The target, a CheY-like receiver protein from Phenylobacterium (possibly one domain of it): MAAAARRVDPVRRILVVDDDEQLCELVTDILEDAGYEAHCIHNDRGAFSALSGVMAYAALVVDVNLGPGVTGFDVARFARQMRPTLPVLYVSGDSSEASFRAFGVPGSAFVEKPFPADELVRRLRLITGDNEA

The starting design, a minibinder of 63 residues: PSYHIRKLASRLAEPGLTELEFVQHFFAVADEVNADPGLSQRERARERKGLGKLLVAVLRANQ

A model of the two together, with the target as the first chain:
């Protein structure tokens, strides 16, 4: 019992930040089908609050474009101040590879919208070290 | 009462300060904490959490 409990994380919780509520629900469904627990937040203030709280997250999935003001790059930078090694996956509807290379936090990955569900999960597993053969 | 937390809080006196600008001040102070040779790793982590709590409190107060 103790050895099994030490090896099992009961839930792998992902923070999903996207101001597009329908897309946030879609990402949540994809992640839950893959065995993750996903929590959806629609703005920067909610994201900062969640990342400052006591809830532990295995990764952040964040849309680069969160409307006017603060961007997903800022949210990820804040997340890394709270948890320096937190895996980050950026999502963008624009061809933003140059912005990702300029502003992405170290060791993060990027997925361009629209994306197949399996590509989102594959990228997330790579950055979290949750790779299965 | 930390010097770094007081430094970030002092920015609230700037007239016309936007949320984006305050977030940028947060990052600037967090960079100073991370670079401060007088702080241990545990002290740096505590300072960053305190700065983060201040940021959240300020954003909540701005309805």
């Amino acid at each position: 019992m103790a050895a099994a409990a030490r090896r099992v994380d009961p839930v792998r919780r992902i923070l999903v930040v996207d101001d597009d509520e329908q897309l946030c629900e879609l990402v949540t469904d994809i992640l839950e089908d893959a065995g993750y627990e996903a929590h959806c937040i629609h703005n920067d203030r909610g994201a900062f609050s969640a990342l400052s709280g006591v809830m532990a997250y295995a990764a952040l999935v964040v849309d680069v474009n969160l409307g006017p003001g603060v961007t997903g790059f800022d949210v990820a930078r804040f997340a890394r101040q709270m948890r320096p090694t937190l895996p980050v996956l950026y999502v963008s509807g624009d061809s933003s590879e140059a912005s990702f290379r300029a502003f992405g936090v170290p060791g993060s990955a990027f997925v361009e919208k629209p994306f197949p569900a399996d590509e989102l999960v594959r990228r997330l597993r790579l950055i979290t070290g949750d790779n299965e053969a | 009462p930390s010097y770094h937390i007081r430094k970030l809080a002092s920015r609230l006196a700037e007239p016309g300060l936007t949320e984006l600008e305050f977030v940028q001040h947060f990052f600037a102070v967090a960079d100073e904490v991370n670079a401060d040779p007088g702080l241990s790793q545990r002290e740096r982590a505590r300072e960053r959490k305190g700065l983060g709590k201040l940021l959240v409190a300020v954003l909540r107060a701005n309805q």

The site lay mainly on the target's helices. Target Phe48 and Phe78, with Val70 and Met82, offered nonpolar surface, while Asp44, Arg45, Ser49, Asp74, Arg77 and Gln81 supplied charged and polar groups. The binder met this surface with its second and third helices. All structures here were computed, and every binding outcome is a prediction from a modeled interface, not a measurement.

Each variant was compared with the reference, the best design up to that point, which at first was the starting design. Residues below belong to the binder unless marked as the target's.

The first variant had aspartate in place of Gln41, in helix 3. Judged against the reference, it was predicted to confer diminished binding. Neither side chain made steady contact with the target. Elsewhere, Val23 gained contact with target Val70, and Arg48 lost its hydrogen bond to the backbone of target Gln81. The effect may have been indirect, but the contacts did not show how.

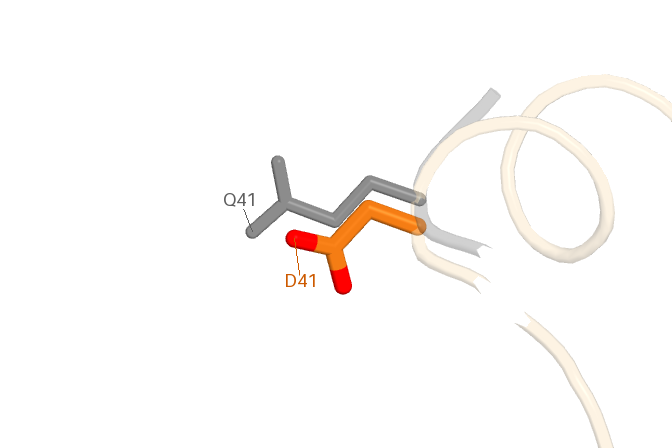
Aspartate in place of Gln41, with the old side chain gray and the new one orange; target residues, blue in these close-ups, are too distant to be drawn. These views use one predicted model apiece and draw its polar contacts as dashes; the text goes by what most predictions agree on, which may be fewer bonds.

Next came isoleucine in place of Phe27, in helix 2. The predicted effect on affinity was detrimental. The phenyl ring had rested against target Asp74, Arg77 and Phe78, whereas isoleucine reached only Arg77. Among other shifts, Asp31 lost its salt bridge to that arginine. Isoleucine is hydrophobic but shorter and branched near the backbone, so it probably could not cover the surface that a flat ring did.

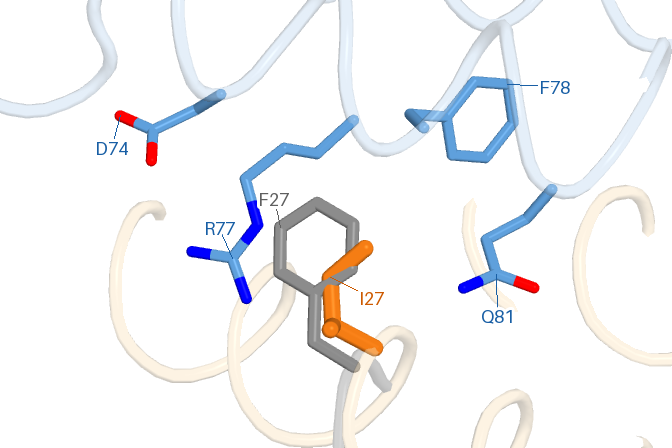
Isoleucine in place of Phe27, with target Asp74, Arg77, Phe78 and Gln81.

Arginine in place of Phe27 was expected to weaken the complex greatly. The variant could not be placed on the target with confidence, so its contacts were unknown. Although target Asp74 might seem an inviting partner, arginine would also bring positive charge beside target Arg77 and remove the ring that lay against target Phe78.

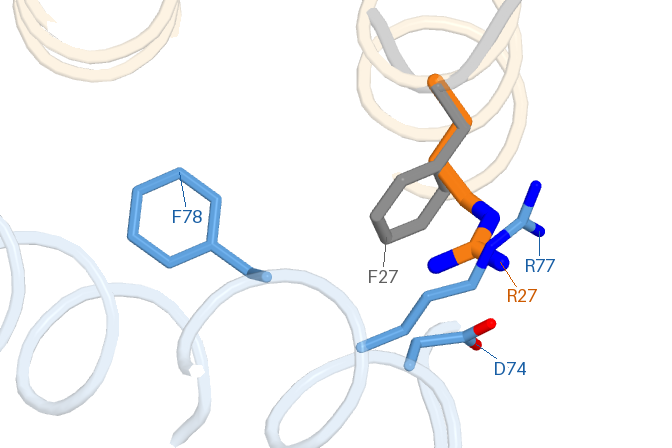
Arginine in place of Phe27, laid onto the reference pose, with target Asp74, Arg77 and Phe78.

Compared with the reference, phenylalanine in place of Arg48, in helix 3, was predicted to confer much poorer binding. Arginine had both leaned against target Gln81 and hydrogen-bonded to its backbone. The ring kept the packing but had no donor for the bond, a likely cause of the loss. Leu55 also slipped off target Phe48, while Glu19 gained packing against target Arg45.

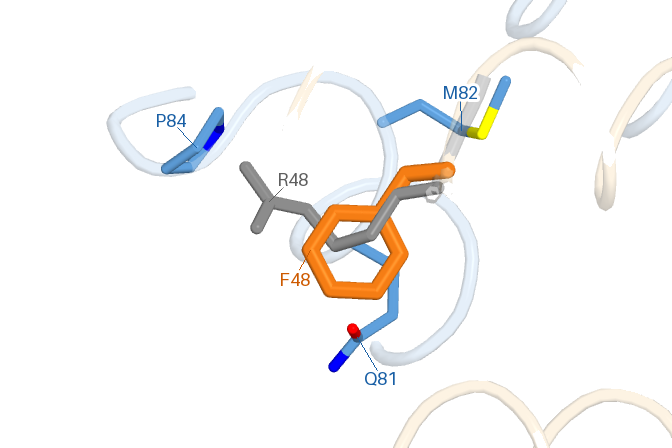
Phenylalanine in place of Arg48, with target Gln81, Met82 and Pro84.

For serine in place of Phe26, in helix 2, the computed effect on affinity was unfavorable. Phenylalanine had nestled against target Phe78, Gln81 and Met82, and serine made no lasting contact at all. Ala30 and Asn34 also lost their hold on target Gln81. New hydrogen bonds from the binder's backbone apparently did not make up for leaving a largely nonpolar patch uncovered.

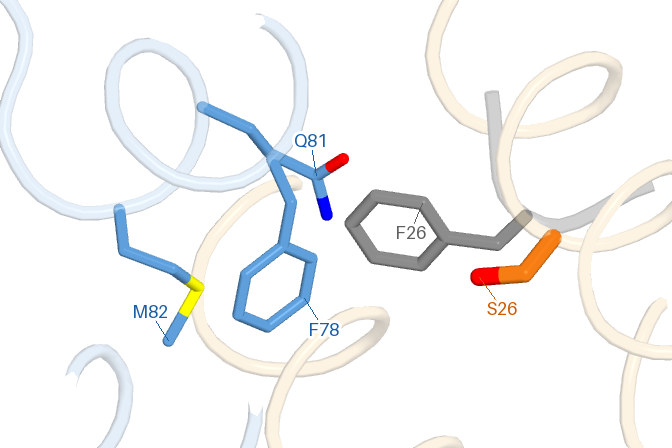
Serine in place of Phe26, with target Phe78, Gln81 and Met82.

Glutamate in place of Arg60, in helix 3, was expected to strengthen the complex. Arginine had hydrogen-bonded to target Ser49, which glutamate only grazed. Meanwhile Glu19 settled against target Arg45, and Leu20 against target Gly69. The lost bond was evidently dispensable, and negative charge may have suited the region around target Arg45 better than positive charge, although no new salt bridge formed. This variant became the reference, and Glu60 was carried forward.

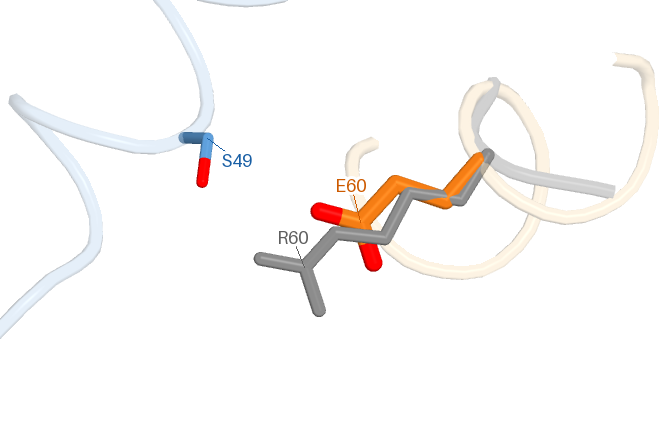
Glutamate in place of Arg60, with target Ser49.

Against this new reference, isoleucine in place of Glu19, in helix 2, was predicted to confer sharply diminished binding. Glutamate had lain along target Arg45 and formed a salt bridge with it, at the price of sitting near the like charge of target Asp44. Isoleucine hardly reached the arginine, and both Val23 and Leu55 lost contact with target Phe48. The salt bridge seems to have been worth more than relief from the repulsion.

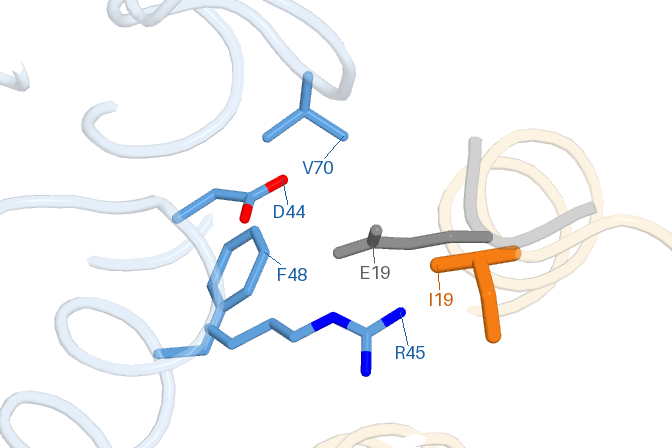
Isoleucine in place of Glu19, with target Asp44, Arg45, Phe48 and Val70.

With lysine in place of Ala30, in helix 2, the predicted effect on affinity was strongly detrimental. Alanine's methyl group had sat directly against target Gln81, and the variant yielded no reliable bound arrangement. A long, charged side chain probably lacked room where the two proteins approached so closely, and nearby target Arg77 may have repelled it.

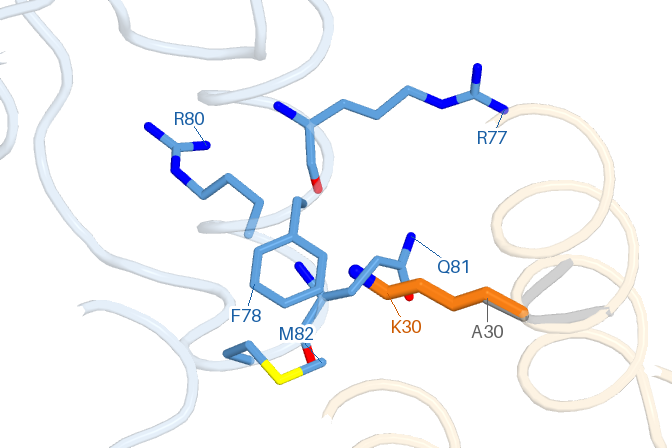
Lysine in place of Ala30, laid onto the reference pose, with target Arg77, Phe78, Arg80, Gln81 and Met82.

Glutamine in place of Arg48 was expected to weaken the complex considerably. Like phenylalanine earlier, it stayed against target Gln81 without bonding to its backbone. Glutamine can donate hydrogen bonds, so polarity alone was apparently insufficient. Arginine's longer reach or its positive charge probably mattered.

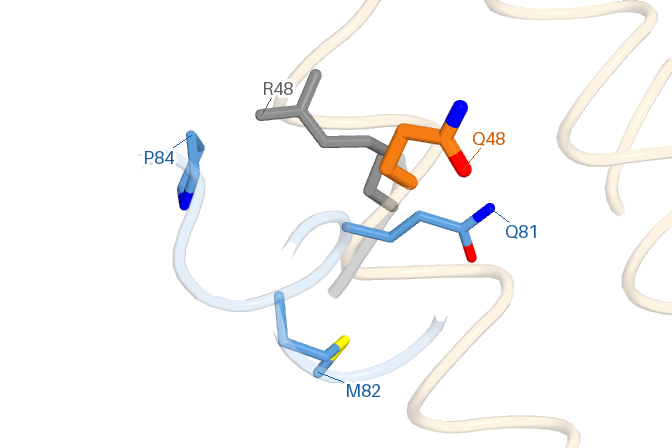
Glutamine in place of Arg48, with target Gln81, Met82 and Pro84.

Judged against the reference, tyrosine in place of Val23, in helix 2, was predicted to confer far weaker binding. Valine had packed against target Phe48. Tyrosine kept that contact, added target Val70 and hydrogen-bonded to target Asp44. Its neighbors paid for this, however: Leu20 came away from target Gly69 and Val70, and Glu19 no longer packed against target Arg45. The large ring seems to have crowded them out, a reminder to look beyond the replaced residue.

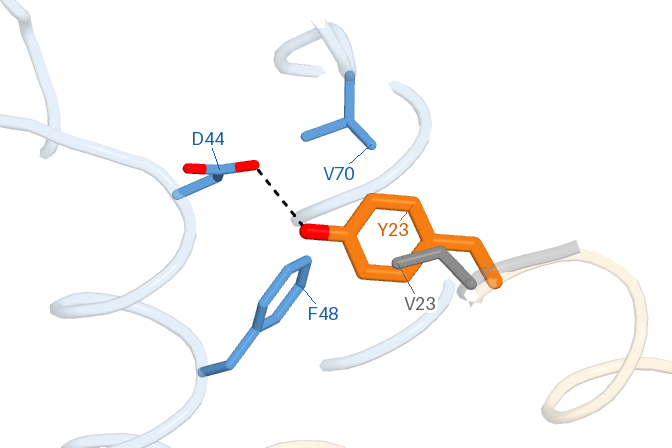
Tyrosine in place of Val23, with target Asp44, Phe48 and Val70.

For alanine in place of Glu32, in helix 2, the predicted effect on affinity was beneficial. Neither residue engaged the target steadily, and the other changes were losses, of Leu20 against target Gly69 and Leu55 against target Phe48. The contacts therefore did not explain the gain. Alanine favors helices and might have steadied the binder, but that is conjecture. This variant, carrying Ala32 and Glu60, became the reference.

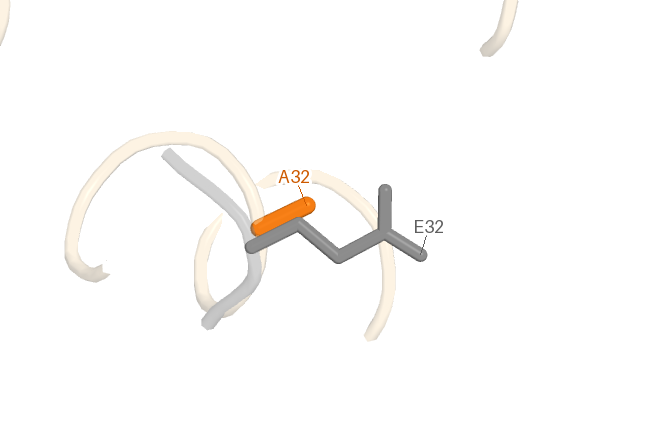
Alanine in place of Glu32, with no target residue near enough to draw.

Tryptophan in place of Phe26 was expected to weaken the complex markedly. It touched target Phe78, Gln81 and Met82, just as phenylalanine had. Farther along the helix, though, Val23 left target Phe48 and Glu19 lost its packing against target Arg45, while Leu55 regained target Phe48. The bulkier indole may have pushed helix 2 out of its preferred seat.

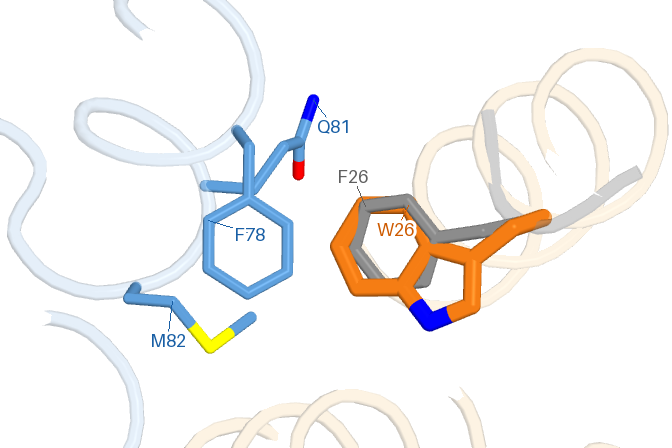
Tryptophan in place of Phe26, with target Phe78, Gln81 and Met82.

Relative to the reference, methionine in place of Phe26 was predicted to confer essentially no change in binding. It retained target Phe78 and Gln81 but missed target Met82, which Lys49 now touched. Ala30 and Asn34 lost their contacts with target Gln81, and Arg48 bonded to that residue through its own backbone instead of its side chain. Taken with serine and tryptophan, this suggested a need for moderate hydrophobic bulk, not necessarily a ring. The reference kept Phe26.

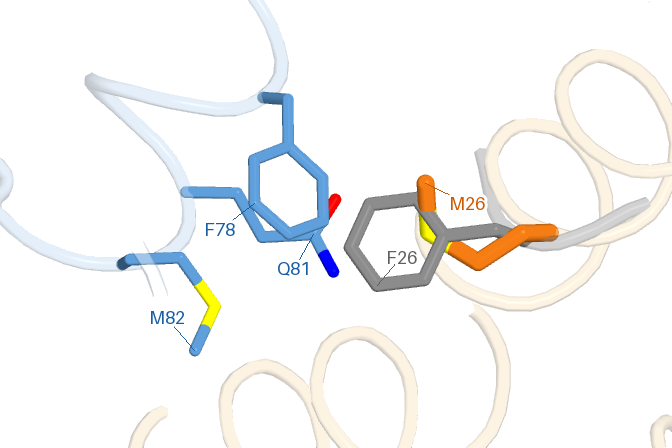
Methionine in place of Phe26, with target Phe78, Gln81 and Met82.

From glutamine in place of Lys53, in helix 3, no appreciable effect on affinity was expected. Both side chains merely brushed target Ser52, and nothing else shifted. The positive charge appeared unnecessary at this edge of the interface. Lys53 stayed in the reference.

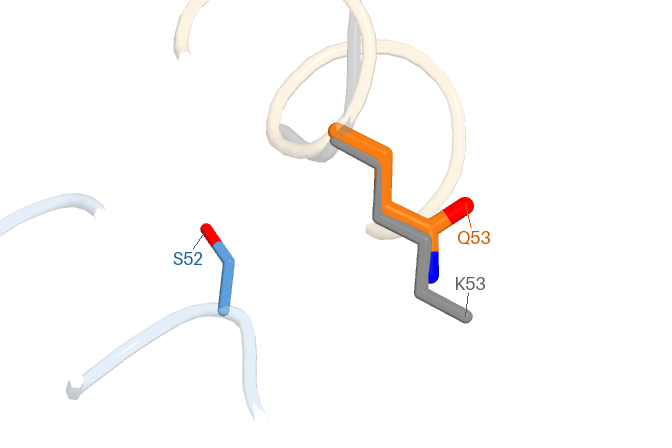
Glutamine in place of Lys53, with target Ser52.

Aspartate in place of Asn62, at the end of helix 3, was expected to leave the complex about as stable as before. Each made only glancing contact with target Arg45. An acid might have paired with that arginine, but no salt bridge formed, probably because the position was too peripheral. The replacement was not kept.

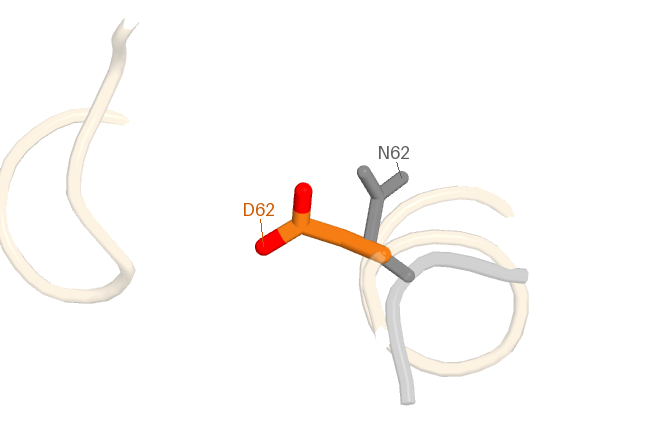
Aspartate in place of Asn62, with no target residue near enough to draw.

Set against the reference, glutamate in place of Arg48 was predicted to confer greatly diminished binding. The hydrogen bond to the backbone of target Gln81 disappeared, and glutamate scarcely met target Gln81 or Met82. Phe26 also lost target Met82, and Ala30 lost target Gln81. A carboxylate cannot donate to a backbone carbonyl, so this fitted the earlier inference that the position needed a long donor.

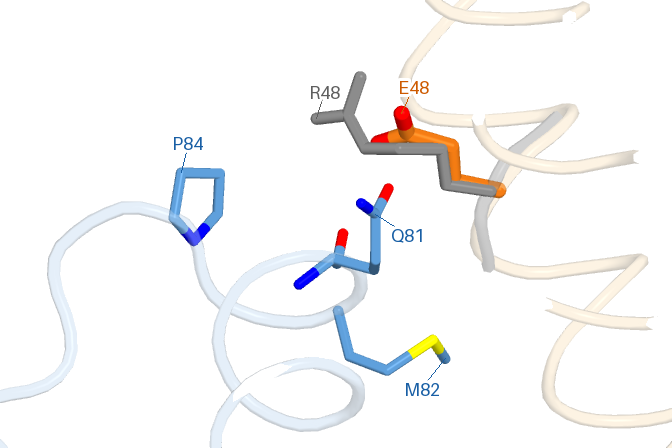
Glutamate in place of Arg48, with target Gln81, Met82 and Pro84.

With phenylalanine in place of Leu59, in helix 3, the computed effect on affinity was detrimental. Both residues packed against target Arg45 and Phe48, and both hydrogen-bonded to the arginine through their own backbone. The rigid ring may have fitted less comfortably, but the contacts showed no difference to account for the result.

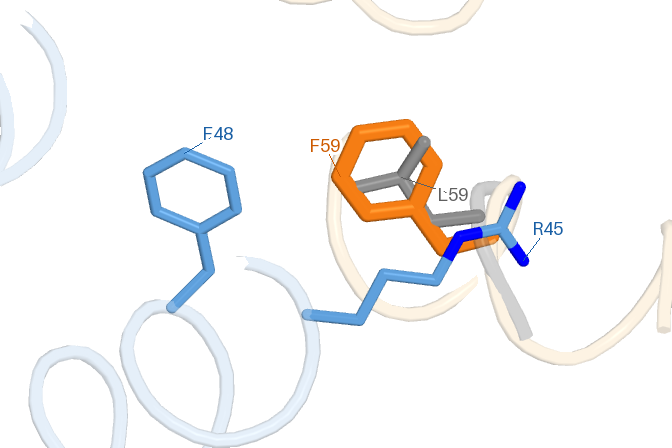
Phenylalanine in place of Leu59, with target Arg45 and Phe48.

Lysine in place of Glu19 was expected to weaken the complex severely. The side chain switched partners, leaving target Arg45 to form a salt bridge with target Asp44 and pack against that residue and target Val70. One salt bridge evidently could not stand in for another. Both lysine and isoleucine gave up the pairing with target Arg45, which suggests that this particular interaction mattered.

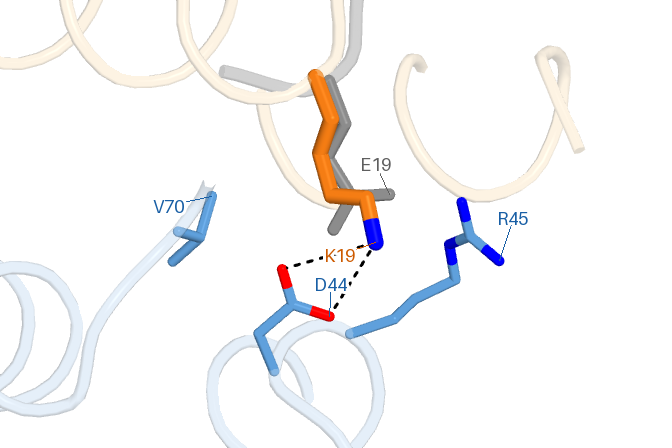
Lysine in place of Glu19, with target Asp44, Arg45 and Val70.

Judged against the reference, serine in place of Lys53 was predicted to confer much weaker binding. The faint contact with target Ser52 vanished, as did the hydrogen bond from the backbone of Leu59 to target Arg45. Since glutamine had been tolerated, loss of charge was an unlikely cause. Serine is shorter and a poorer helix former than either, and may have unsettled helix 3, though so marginal a contact left the size of the effect hard to explain.

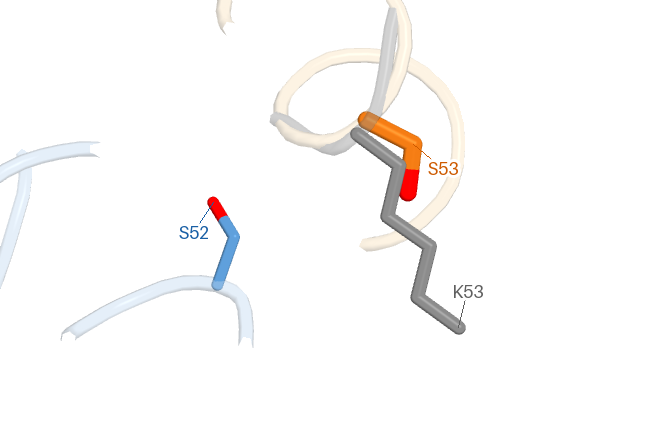
Serine in place of Lys53, with target Ser52.

The best design overall had glutamate in place of Arg60 and alanine in place of Glu32. It was predicted to bind far better than the starting design, with a confidently modeled interface.

Its sequence: PSYHIRKLASRLAEPGLTELEFVQHFFAVADAVNADPGLSQRERARERKGLGKLLVAVLEANQ

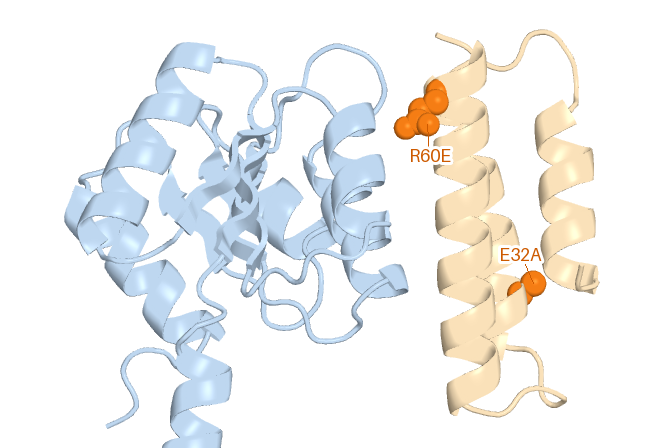
The whole final complex, with the target pale blue, the binder pale orange and the side chains that differ from the start as orange spheres.

For this target, the predictions favored a closely fitted hydrophobic center. Position 27 did best with phenylalanine, spanning target Asp74, Arg77 and Phe78, and position 26 with phenylalanine or methionine against target Phe78 and Gln81. Compact Val23 and aliphatic Leu59 suited target Phe48, and small Ala30 suited the close approach to target Gln81. Leu20, Leu55 and Val56 completed the packing, but were never varied.

Around that center, the predictions favored an acid at position 19, paired with target Arg45, and arginine at position 48, reaching the backbone of target Gln81. Asp31 and Asn34 added polar links to target Arg77 and Gln81, also untested. At the margins, the favored residues were glutamate at 60, alanine at 32, glutamine over aspartate at 41, and lysine or glutamine over serine at 53.

The changes to avoid, by these predictions, were bulkier rings at 23, 26 or 59, a small polar residue at 26, a shorter branched one at 27, positive charge at 19, 27 or 30, and giving up Arg48. The modeled gains came from the edge of the interface or outside it, with the central side chains left as they were.